User: A cysteine sits in a loop of xanthine phosphoribosyltransferase from Bifidobacterium longum subsp. infantis, at the site facing this 63-residue minibinder.

Target: MQELEERIQSEGTVKEGDVLKVDAFLNHQCDVRLFDRMGSAWAAHFAGKHITKILTIEASGIGIACVAAQHFGNVPVVFAKKAQSINLDGDQYTTTVYSFTKQKEFPVIVAKKYLNAGDHVLLIDDFLANGKALRGLINLCEAAGATVEGIGIAVEKGFQGGGDTLRAEGYDVDSLAIVESMNPETGEITFRH

Starting binder: GMTREEIEKKLAEAFQAYEELDESDDYGEEGLAKMEKIFYEILFLFFLLMRLYKEEEEEEEDN

The predicted pose of the binder on its target:
Amino acid sequence: MQELEERIQSEGTVKEGDVLKVDAFLNHQCDVRLFDRMGSAWAAHFAGKHITKILTIEASGIGIACVAAQHFGNVPVVFAKKAQSINLDGDQYTTTVYSFTKQKEFPVIVAKKYLNAGDHVLLIDDFLANGKALRGLINLCEAAGATVEGIGIAVEKGFQGGGDTLRAEGYDVDSLAIVESMNPETGEITFRH
Amino acid sequence: GMTREEIEKKLAEAFQAYEELDESDDYGEEGLAKMEKIFYEILFLFFLLMRLYKEEEEEEEDN
């Protein structure tokens, strides 16, 4: 999506350690008009799919997923939430997600009443790096017997391999911008097309 | 009501506050309760922002 690539070039900031900051328009300040066009782009790609639900993880994906749902017939959006690992009452699907920033795993849950075997799920997230967060969401869908129909990503760090791995496994991953390289000294960003 | 700029500022501050709590690794009852409160604040502010976006589209169509 050319508009998103242009925004990343003009307003994104490359930092040391493979960090791309997009807080100006994507995940702190929310550009709702950009989100609307992103939702339209995902809807065009997934037009042949039967989507009944969108699943994302709190908190940065909230706005993106809710706007995207309007392009999928206003399907419900379910948020995977962070939880204590000791909550084992059996009314939740539970997985763990690894954070490379924190060097730690944390538990993530979805209430069983909101994710079940009849669901045809589109996964939505703002970033795809190594794919650990998406793996967690996939695990939740598998536990419920739900079908993952597709994965919609705003920004993929192509050089970190998570997207390539998921595609090799047969997942339909539509990333609206795929970053091929970043230079923290010059600020140069190149995209995969 | 709040202006677009005020909503956007509060939304960015709420995302930052959520991130700082998340980085503190306090996933005890109190820490999770604080994160949940901020989650609902983000959701509320975001729906206000979506409403303003819709109102601006209608005004542009009327002009």

How do they meet?

Reply: Binder helices 1 and 2 flank that cysteine, target C30, while acidic binder residues reach target K81, K82, K102 and K104. All structures and outcomes here are computed, not measured.

User: Is the mutant Y18W/E19Y/I42M predicted to improve on the start?

Reply: No, it is a step backward, with no reliable placement. In helix 1, binder Y18 and E19 originally hydrogen-bond to target E58 and H28, while I42 in helix 2 grazes target A59 and I62. Disturbing those bonds may matter, but no edit is isolated.

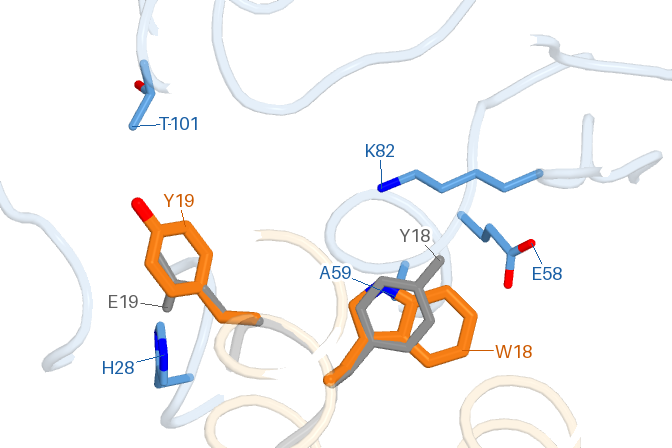
Y18W/E19Y overlaid on the earlier pose near target H28, E58 and A59, with old side chains gray, new ones orange and target residues blue. Dashes in these pictures mark polar contacts in a single prediction; the text follows the consensus of the predictions, so the two can differ.

User: How does D22Q/E29L/Y40E affect predicted binding?

Reply: Negatively, leaving the pose uncertain. Binder D22 forms salt bridges with target K82 and K102, which neutral glutamine cannot do. That is a plausible cause, since binder E29 and Y40 only skim the target.

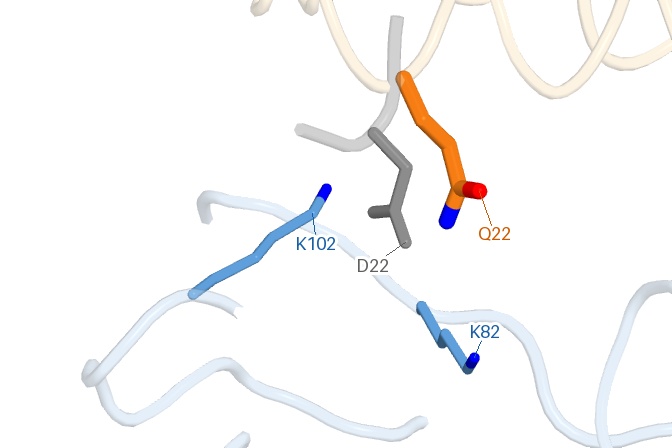
D22Q beside target K82 and K102.

User: What is the expected effect of Q16E?

Reply: Essentially none. Binder position 16 trades a hydrogen bond to target H28 for simple contact, so that bond seems dispensable.

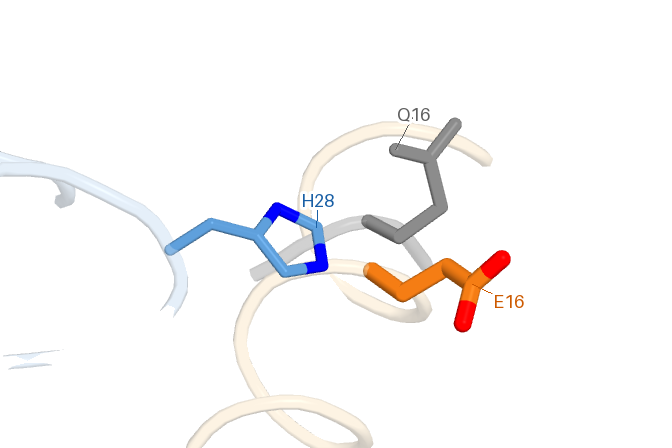
Q16E beside target H28.

User: Is D25E/E29D/M50A predicted to be an improvement?

Reply: No, a setback, without a dependable pose. In the start, binder loop residue D25 pairs with target K102 and K104, E29 brushes target Q84, and M50 rests on target V67. The acids keep their charge, so altered reach or lost hydrophobic bulk could be responsible.

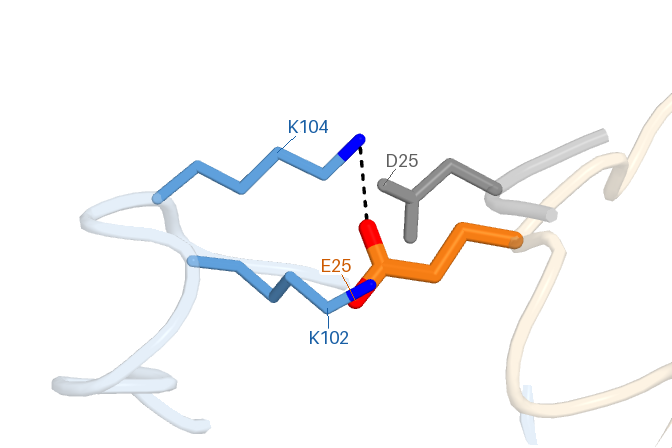
D25E beside target K102 and K104.

User: How is modelled binding affected by E36D?

Reply: Positively, and this mutant becomes the current lead. The shorter acid in binder helix 2 keeps its salt bridge to target K81 but approaches the like-charged target E58. The contacts don't explain the gain.

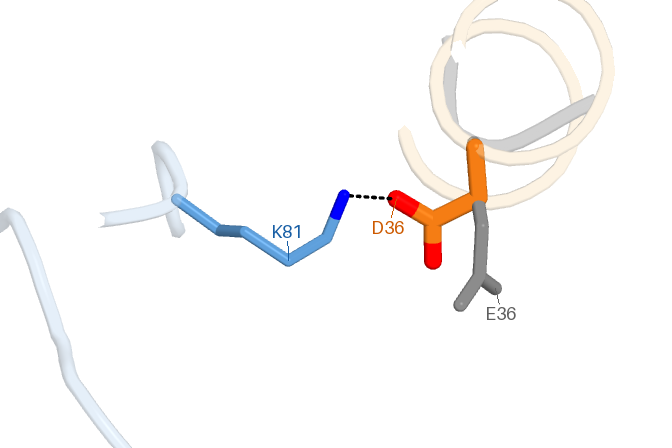
E36D beside target K81.

User: What should L11F do to binding?

Reply: It is expected to diminish it, and no convincing pose emerges. Binder L11 lies against target C30, as does binder F46, so another ring might crowd that spot.

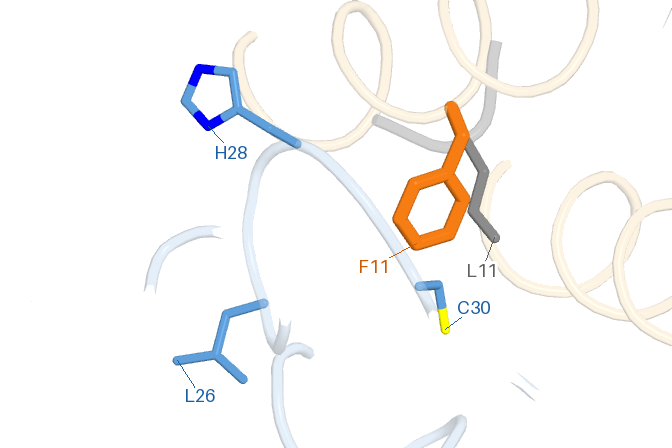
L11F near target L26, H28 and C30.

User: Is E8Q/E23D/F46V predicted to beat the current lead?

Reply: Yes, and all three edits carry forward. Binder Q8 meets target Q29 and hydrogen-bonds to the C30 backbone, where E8 has no stable contact. Binder position 23 stays marginal. The F46 ring spans target C30, V32, F35, G63 and V67, whereas valine meets only G63. A new backbone hydrogen bond between binder A12 and target H28 suggests closer seating, though the credit can't be divided.

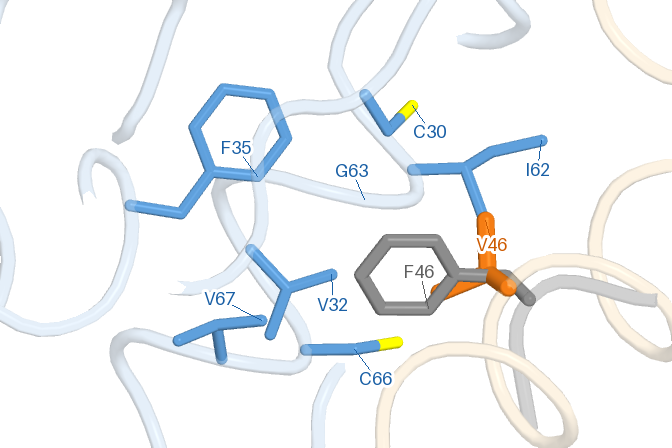
F46V among target C30, V32, F35, G63 and V67.

User: How does predicted binding respond to Q16D/Y18W/F47L?

Reply: It doesn't, really. Binder D16 hydrogen-bonds to target H28 and W18 adds contact with target K82, but shrinking binder F47 gives up target C66. Gains and losses may cancel.

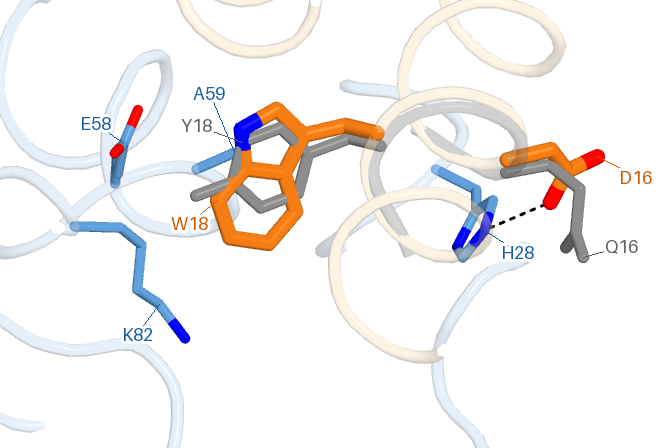
Q16D/Y18W near target H28, E58, A59 and K82.

User: What is expected from Y18W/D25G/K54P?

Reply: Much weaker binding, with no trustworthy placement. Glycine removes binder D25's salt bridge to target K102. Binder K54 has no steady partner, but proline lacks a backbone NH and probably disrupts helix 2. These are likelier causes than W18, which the previous mutant accommodates.

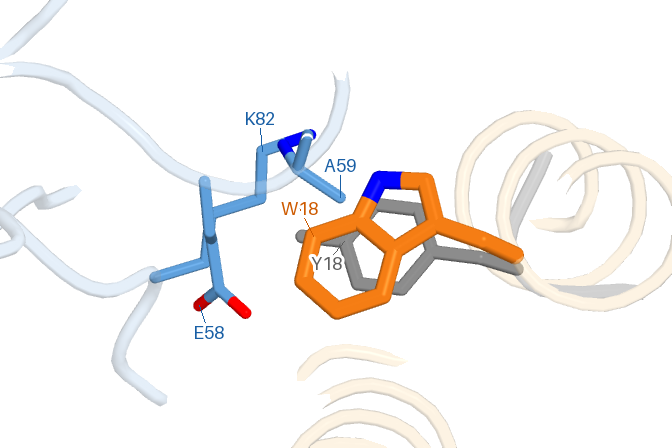
Y18W overlaid on the earlier pose near target E58, A59 and K82.

User: Does L43I come out as a predicted improvement?

Reply: No, it loses ground. Binder position 43 extends its contact from target I62 to C66 and F79, but binder A12 loses its bond to target H28, and binder F15 and L32 lose target A59 and A83. The beta-branched side chain may shift the binder's seating.

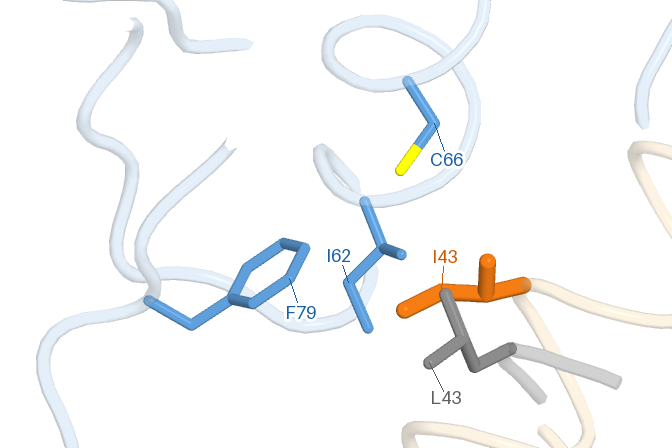
L43I beside target I62, C66 and F79.

User: How does D23G affect modelled binding?

Reply: Hardly at all. Either residue only grazes target K102, so this binder side chain appears to contribute little.

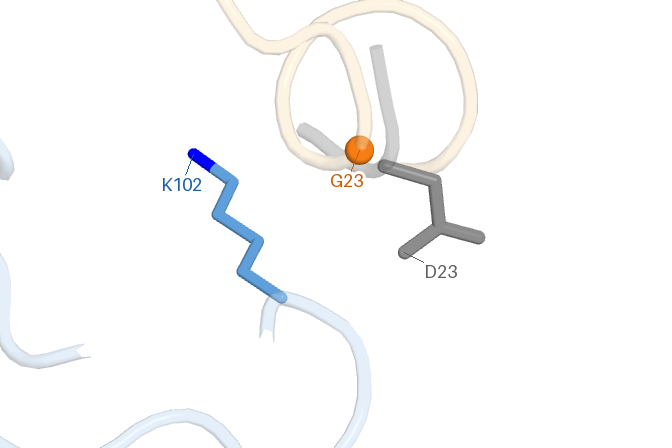
D23G near target K102.

User: What is the expected effect of D22N/L49P/Y53H?

Reply: A large loss, and the pose becomes uncertain. Asparagine removes binder D22's charge, and proline replaces L49, which touches target V32 from within helix 2. Histidine is shorter than binder Y53, which covers target V32 and R33 and hydrogen-bonds to target D36. Any of these could hurt.

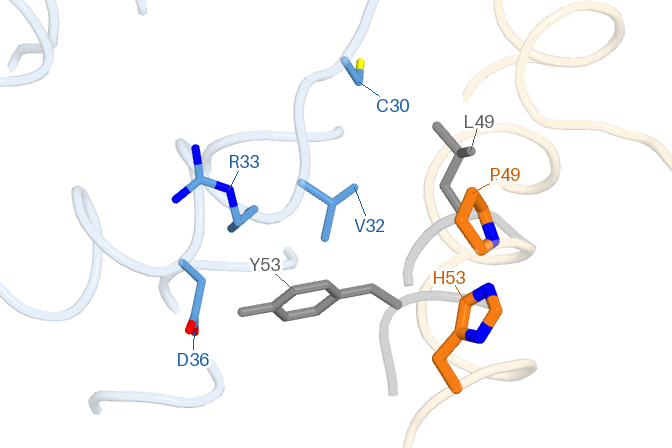
L49P/Y53H overlaid on the earlier pose near target C30, V32, R33 and D36.

User: Is A12M predicted to be better?

Reply: No, roughly equal. Binder position 12 loses its backbone bond to target H28, and methionine only skims that residue. Extra length apparently offers little here.

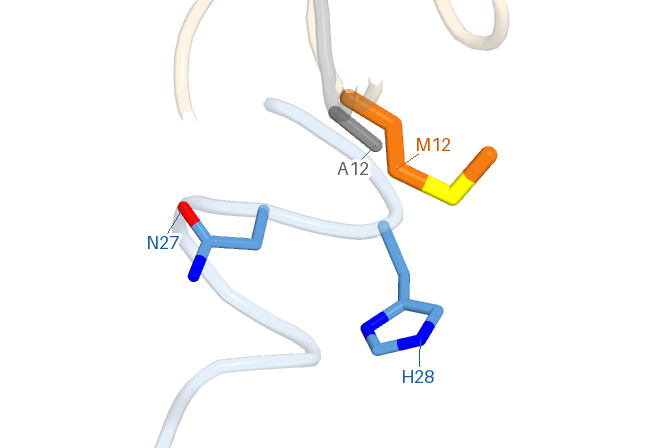
A12M near target N27 and H28.

User: How does F47L/M50F/Y53R change predicted binding?

Reply: Very negatively. Binder L47 nearly loses target C66, and F50 exchanges that residue for target D36. Binder R53 gains a salt bridge to target D36 but sits near the positive target R33. Repulsion and poorer hydrophobic fit may outweigh the new pairing.

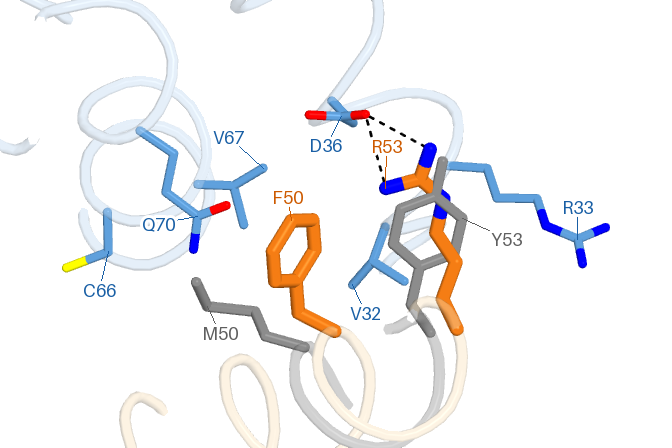
M50F/Y53R near target V32, R33, D36, C66, V67 and Q70.

User: What is expected of L11F on the current lead?

Reply: Enhanced binding, so it is kept. Binder F11 covers target H28, Q29 and C30, where leucine meets only C30. Binder V46 and L49 also reach C30, although F15 leaves it and A12 loses its backbone bond. The background now includes E8Q/E23D/F46V, and the smaller V46 plausibly provides room the ring lacks in the earlier mutant.

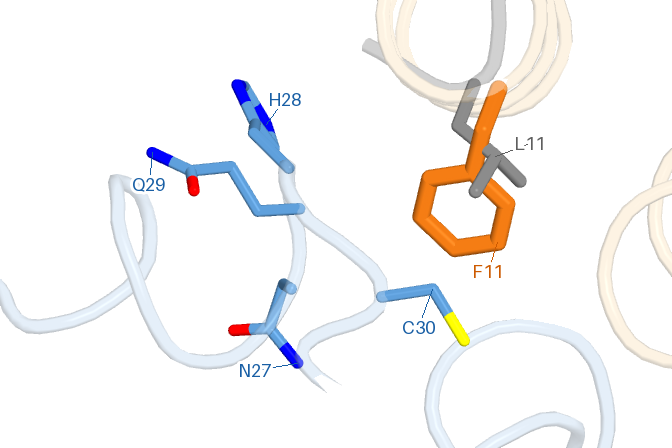
L11F beside target N27, H28, Q29 and C30.

User: Is A12S/Y18W/E57Q predicted to improve on the current lead?

Reply: Yes, and it takes over. Binder S12 hydrogen-bonds to the target H28 backbone. W18 gives up tyrosine's hydrogen bond to target E58, but stays against E58 and A59 and adds K82. Binder Q57 removes a negative charge near target D36. Each is plausible, but none is tested alone.

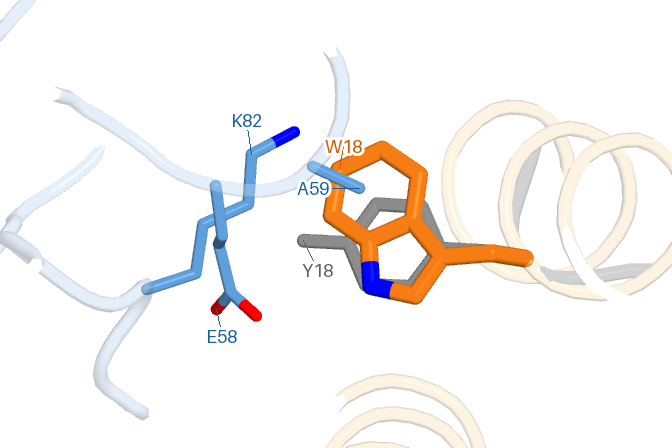
Y18W beside target E58, A59 and K82.

User: Which design is best overall?

Reply: That last mutant, carrying E8Q/L11F/A12S/Y18W/E23D/E36D/F46V/E57Q. It is predicted to bind far better than the start, with a confidently modelled interface.

Final binder: GMTREEIQKKFSEAFQAWEELDDSDDYGEEGLAKMDKIFYEILFLVFLLMRLYKEEQEEEEDN

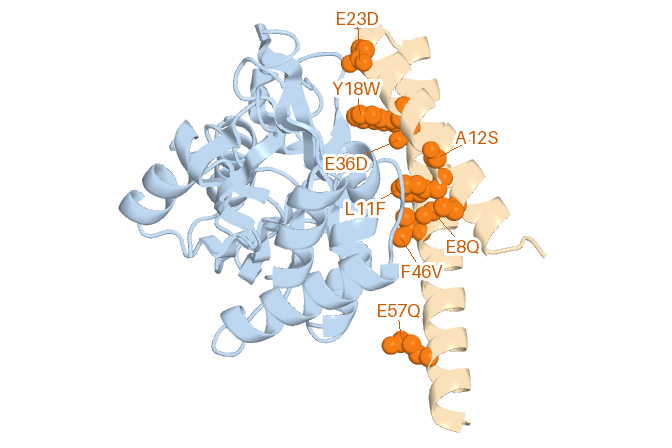
The final complex, with the target pale blue, the binder pale orange and side chains differing from the start as orange spheres.

User: What does this target want from a binder?

Reply: Around target H28 to C30, the predictions favor an aromatic at binder position 11 together with a small hydrophobe at 46, and hydrogen-bonding side chains at 8, 12 and 19. Binder F15, W18 and F39 line the target's E58 to I62 stretch, while L43, F47 and M50 cover its I62 to V67 helix face. Acids at binder 22, 25 and 36 suit the target lysines, with aspartate preferred at 36. Near target R33 and D36, the favored design has tyrosine at binder 53 and a neutral residue at 57.

Binder positions 16 and 23 look tolerant. The predictions discourage isoleucine at 43 and rings at both 11 and 46. With less certainty, because those edits come in groups, they also argue against prolines in helix 2, arginine at 53 and removing the charge at 22 or 25.